Biochemist: The target is Protein yippee-like from Mesangiospermae: MAEGAVGPRLYCCFKCRNLVSCHDDIVSKTFRANNGRAILFSHAMNIILGPKEDRQLITGVHTIADVYCSDCGELLGWKYWKAYEESQKYKEGKIVLENFKIVKENW

The starting design is a 73-residue minibinder: GLREAARRFREFVRRGGYTPEEAAIFERRLEEVIAELRAEGVDLSQPNPELDQALEAAYAEAVEEVRRRRAAQ

Here is the predicted structure of the unmutated complex.
């Protein structure tokens, strides 16, 4: 009922608990990274982006930037700036945060 | 679908200039990921963003493992 469900369900940096995204911004929970599962979010906050780099993935060329926590500087994931294959364009503008780098808050 | 996604994966491995032992690491990871997706009930007969992204991550993981093995030599 109201127990534990008041307000938005949040995701925070695992290291410093800075707020970085929320449940309502999840696009896909089935993403994967080298070190386990990851979540594709439509939006993230309190982050700093690294330099844009073009990378040749097996799914085509992507322009990607690393995503860091704005408070503690921890590397949390990456942002897709551009995806050149049509089938991959759903990623554009979205942020991947690795599961082990974020914790749930207000769940 | 799976046939085309696996073909792209193997093409990238072929172009990477890996030894037969290193290429086997990639092939093993590919087979493992396919088995995992099937166990989860993912439909591999159609174009599927989950399949594409899973193979993308599997390739990157295998590259990192090869790098670690080369550094250990």
């Amino acid at each position: 009922m109201a127990e534990g469900a008041v307000g938005p369900r949040l995701y925070c940096c695992f290291k410093c608990r800075n707020l970085v995204s929320c449940h309502d911004d999840i696009v896909s929970k089935t993403f994967r990274a080298n070190n386990g599962r990851a979540i594709l979010f439509s939006h993230a906050m309190n982050i700093i982006l690294g330099p844009k780099e073009d990378r040749q993935l097996i799914t085509g060329v992507h322009t990607i930037a690393d995503v860091y926590c704005s408070d503690c500087g921890e590397l949390l994931g990456w942002k897709y700036w551009k995806a050149y294959e049509e089938s991959q364009k759903y990623k554009e503008g979205k942020i991947v945060l690795e599961n082990f780098k974020i914790v749930k808050e207000n769940w | 679908g799976l046939r085309e996604a696996a073909r792209r994966f193997r093409e990238f491995v072929r172009r990477g200039g890996y030894t037969p032992e290193e290429a086997a690491i990639f092939e093993r990871r590919l087979e493992e990921v396919i088995a995992e997706l099937r166990a989860e009930g993912v439909d591999l007969s159609q174009p599927n963003p989950e399949l594409d992204q899973a193979l993308e991550a599997a390739y990157a993981e295998a590259v990192e493992e090869v790098r670690r093995r080369r550094a250990a030599q």

Where do they meet?

Structural biologist: Mostly on target loops. The binder's first and third helices surround the target's L57, I58 and T59, while its second offers glutamates to the target's R32 and R37. The third also reaches target residues T30 to N34, Q88, Y90 and K91. All structures and binding effects here are computed, not measured.

Biochemist: The first trial changes the binder's third helix: L to F at position 55 and E to Q at position 56. L55 grazes the target's I58. E56 lies against the target's L57 and T59, hydrogen-bonds to T59 and forms a salt bridge with K91.

Structural biologist: Predicted affinity decreases sharply, and no reliable binding pose emerges. Either the added bulk or the lost charge could be responsible.

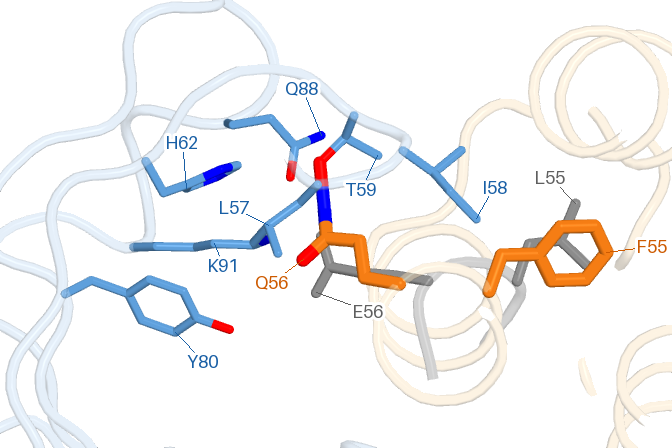
L to F at position 55 and E to Q at position 56, with old side chains gray, new ones orange and target residues, including I58, T59 and K91, blue. In every panel, a dashed line is a polar contact in that particular model; the discussion ignores those that don't recur across predictions.

Biochemist: What about F to H at position 12 with E to M at position 56? F12, in the first helix, rests against the target's Q56, L57 and I58.

Structural biologist: The modelled interaction gets much weaker, and the binder cannot be placed with confidence. A hydrophobic contact turns polar and a carboxylate disappears, so both may contribute.

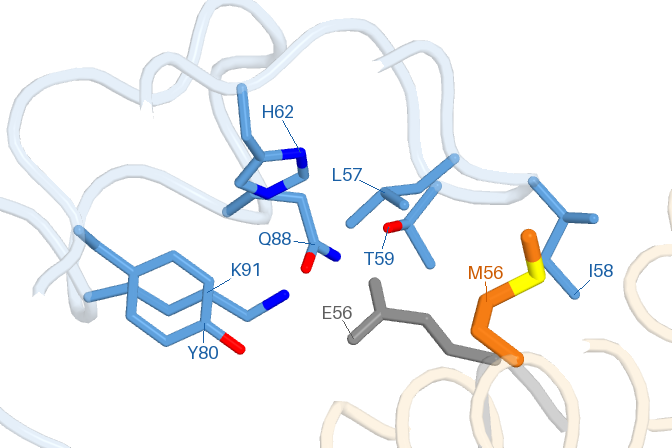
E to M at position 56, laid onto the earlier pose near target L57, T59 and K91.

Biochemist: And F to R at position 12 with E to L at position 56?

Structural biologist: That is predicted to destabilize the complex greatly, leaving no dependable pose. Arginine probably suits the hydrophobic patch poorly, and leucine's side chain cannot hydrogen-bond, but their effects aren't separable.

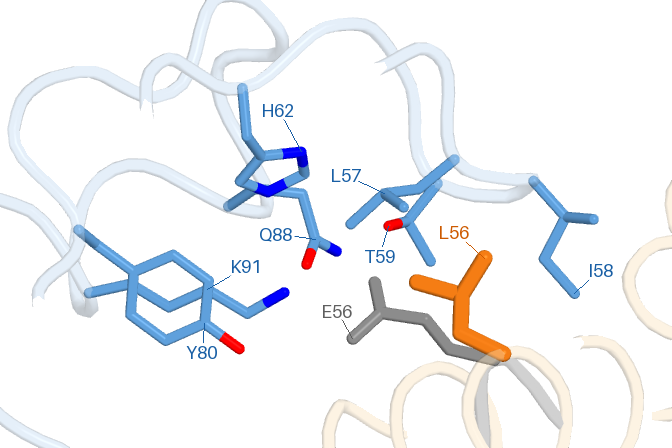
E to L at position 56, laid onto the earlier pose near target L57, T59 and K91.

Biochemist: What does F to V at position 12 do alone?

Structural biologist: Predicted affinity is lower, and the pose is uncertain. Valine is still hydrophobic, which suggests that the ring's size or shape matters for covering the target's Q56 to I58.

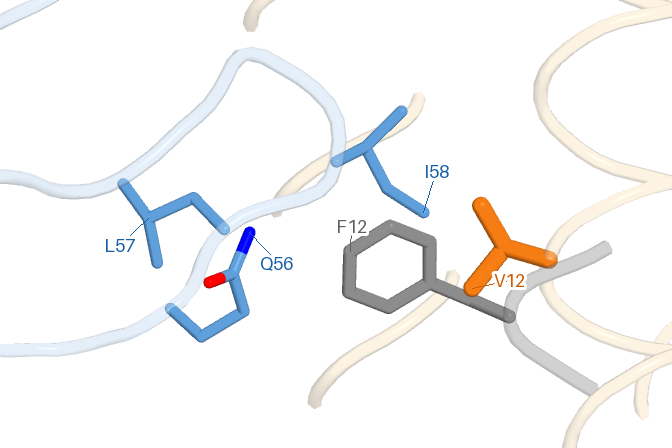
F to V at position 12, beside target Q56, L57 and I58.

Biochemist: Next is F to I at position 12 with L to K at position 37. L37, in the second helix, just brushes the target's R32.

Structural biologist: The pair is predicted to diminish binding greatly, with no convincing pose. Isoleucine may not replace the ring, and lysine may repel the target's R32. The starting design remains the running best.

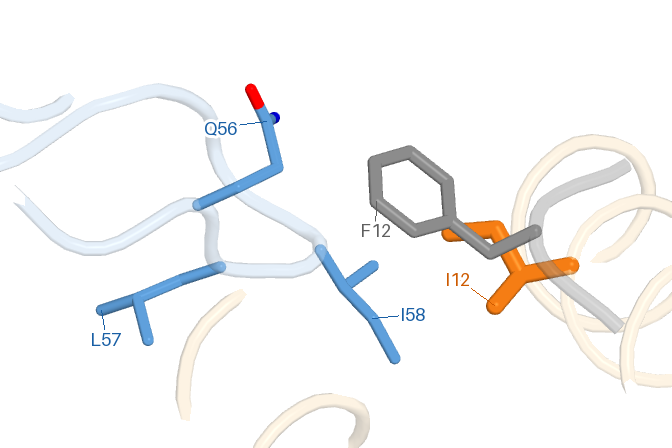
F to I at position 12, beside target Q56, L57 and I58.

Biochemist: How about E to D at position 56, shortening the side chain that meets the target's L57, T59 and K91?

Structural biologist: Predicted affinity increases, making this the running best. D56 keeps the packing and the hydrogen bond to the target's T59, and adds hydrogen bonds to the backbone of I58 and T59. The shorter reach seems to seat the carboxylate against that loop, outweighing the loss of the K91 salt bridge and of binder A57's contact with target A33.

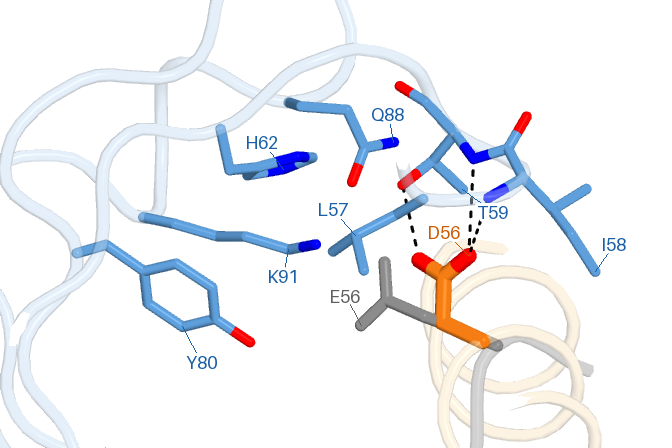
E to D at position 56, near target L57, I58, T59 and K91.

Biochemist: With D56 retained, the next trial adds A to L at position 5, in the first helix, and N to S at position 48, in a loop. Neither old residue consistently touches the target.

Structural biologist: Together they are predicted to boost binding greatly, and both carry forward. L5 lightly touches the target's I58 and T59, while S48 has no lasting contact. The binder's R8 now lies against I58, hydrogen-bonds to its backbone and forms a salt bridge with target E85. Leucine may help position R8, but neither substitution can be credited alone.

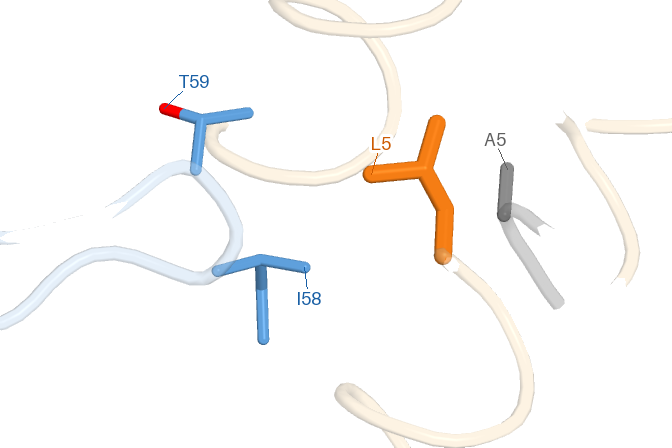
A to L at position 5, beside target I58 and T59.

Biochemist: Then comes L back to A at position 5, with E to R at position 36. E36, in the second helix, forms a salt bridge with the target's R32.

Structural biologist: Predicted affinity is far lower than for the running best. The pose shifts, and R36 meets the target's N35 and the backbone of N34. On the binder, A5 loses contact, R8 loses its salt bridge and F12 leaves target L57, although L37 and E50 engage target R32. Charge reversal beside that arginine may drive the shift, but removing the leucine could also matter.

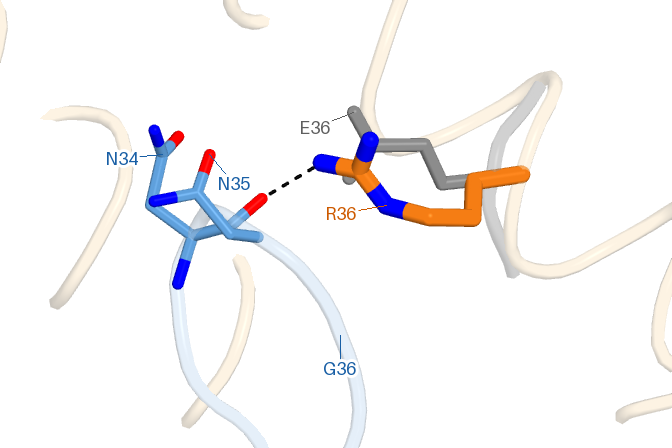
E to R at position 36, with the old binder laid onto the new pose near target N34, N35 and G36.

Biochemist: What about D back to E at position 56? In the running best, D56 bonds to the target's loop backbone and also pairs with K91.

Structural biologist: The modelled interaction becomes far weaker. Glutamate keeps that salt bridge and adds packing against the target's I58, but loses the backbone hydrogen bonds, which therefore look more valuable than the extra packing.

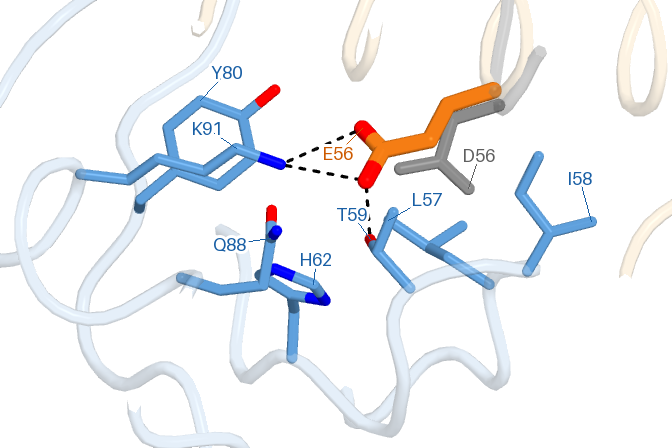
D to E at position 56, near target L57, I58, T59 and K91.

Biochemist: And L to P at position 37, where leucine skims the target's R32?

Structural biologist: It is predicted to destabilize the complex severely, and no clear pose is found. Proline lacks the backbone amide hydrogen that a helix uses, so it probably distorts the segment carrying the binder's E36 and E40.

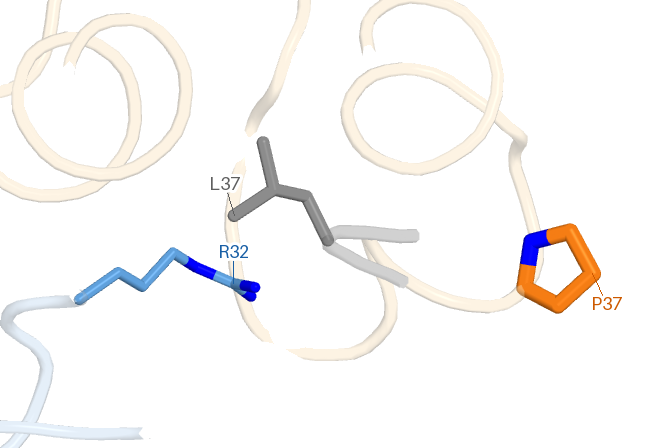
L to P at position 37, laid onto the earlier pose beside target R32.

Biochemist: What happens with E to R at position 61? This third-helix glutamate rests against the target's N34 and makes a backbone hydrogen bond with it.

Structural biologist: Predicted affinity decreases steeply, without a trustworthy pose. A long, positive side chain may be unwelcome near a target loop that already carries R32 and R37.

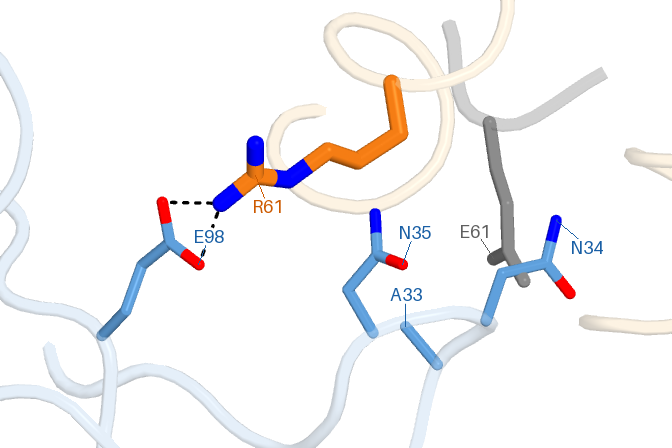
E to R at position 61, near target A33, N34, N35 and E98.

Biochemist: Next is E to T at position 50, early in the third helix, where glutamate leans on the target's T30.

Structural biologist: This is predicted to diminish binding substantially. Threonine keeps the packing and even adds a hydrogen bond to T30, so the contacts don't explain the result.

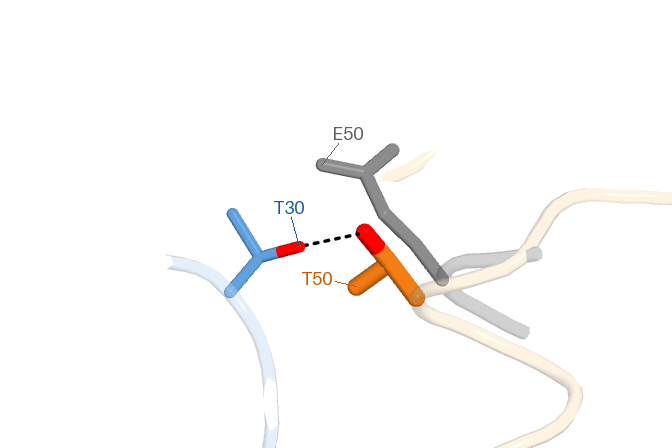
E to T at position 50, beside target T30.

Biochemist: How about R to D at position 29? That second-helix arginine sits near another positive charge, the target's R32.

Structural biologist: Predicted affinity is much lower, and the binder's placement becomes uncertain. Simple charge pairing would suggest the opposite. Perhaps arginine supports the binder's own fold, or aspartate, a poor helix former, disturbs it.

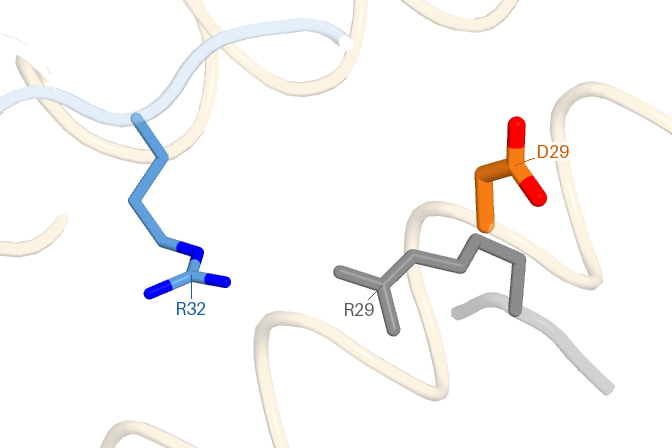
R to D at position 29, beside target R32.

Biochemist: And L to I at position 55, where leucine only grazes the target's I58?

Structural biologist: The modelled interaction gets stronger, and this becomes the running best. I55 packs against I58, although binder D56 loses its salt bridge with target K91. Branching nearer the backbone probably fits this hydrophobic contact more snugly.

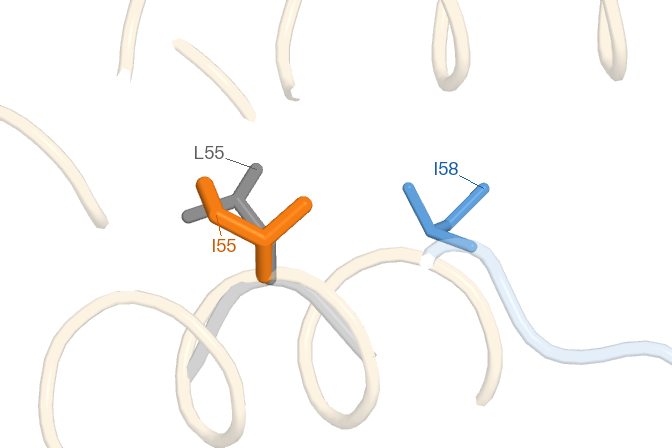
L to I at position 55, beside target I58.

Biochemist: With I55 in place, what does D to N at position 56 do? The aspartate still touches the target's L57 and hydrogen-bonds to I58 and T59.

Structural biologist: Predicted affinity decreases greatly. Asparagine keeps those bonding partners and adds packing on I58, so the contacts alone give no explanation. A charged carboxylate may accept the loop's hydrogen bonds more strongly than a neutral amide does.

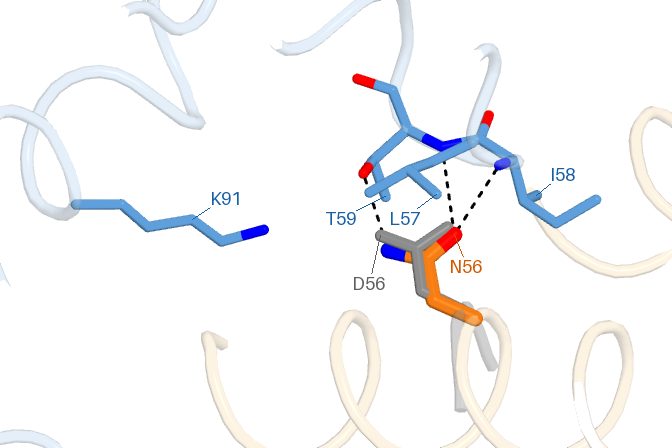
D to N at position 56, near target L57, I58, T59 and K91.

Biochemist: And D to Y at position 56, against that same loop?

Structural biologist: The modelled interaction is far weaker, with no settled pose. A bulky, neutral ring probably cannot fit where the small carboxylate sits.

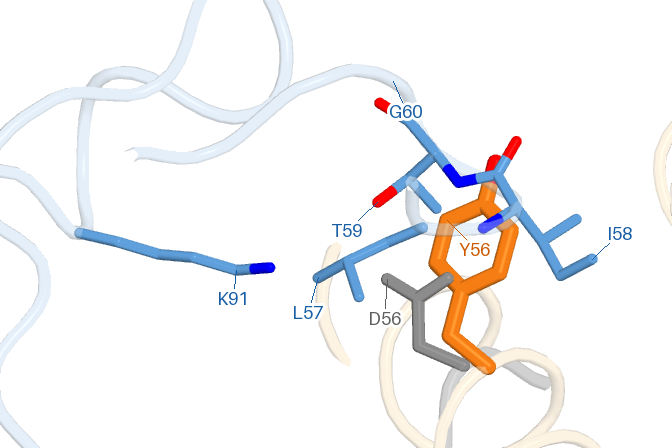
D to Y at position 56, laid onto the earlier pose near target L57 to G60 and K91.

Biochemist: What about E to M at position 50, next to the target's T30?

Structural biologist: It is predicted to diminish binding greatly, though methionine still rests on T30. Since threonine also keeps that contact and fares poorly, glutamate's charge may matter in a way the contacts don't reveal.

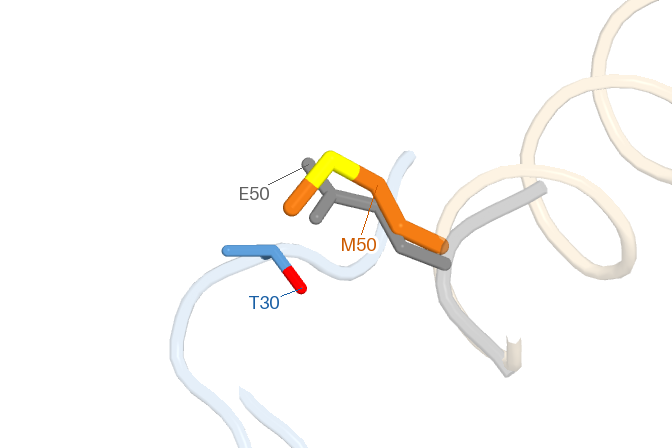
E to M at position 50, beside target T30.

Biochemist: Which design is best overall?

Structural biologist: The one combining A to L at position 5, N to S at position 48, L to I at position 55 and E to D at position 56. Its interface is confidently modelled, and its predicted affinity is far higher than the starting design's: GLRELARRFREFVRRGGYTPEEAAIFERRLEEVIAELRAEGVDLSQPSPELDQAIDAAYAEAVEEVRRRRAAQ

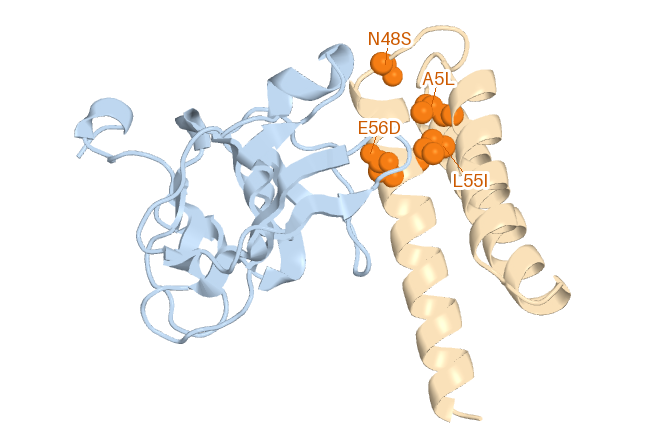
The final complex, with the target pale blue, the binder pale orange and side chains that differ from the start as orange spheres.

Biochemist: So what does this target want from a binder?

Structural biologist: The predictions favor hydrophobic cover around the target's I58, supplied by the binder's F9, F12, I55 and Y59, with a short, negatively charged aspartate at position 56 bonding to that loop's backbone. They favor L5 and S48 as a pair, with which the binder's R8 reaches the target's I58 and E85. Along the target's T30 to R37, the favored design keeps acidic side chains at binder positions 36, 40, 50 and 61, plus Q53 against F31 and R32, though positions 40 and 53 are untested and 36 is never changed alone.

They argue against replacing the phenyl ring at position 12, putting a longer or neutral side chain at 56, removing the negative charge at 50 or 61, and introducing proline at 37 or aspartate at 29.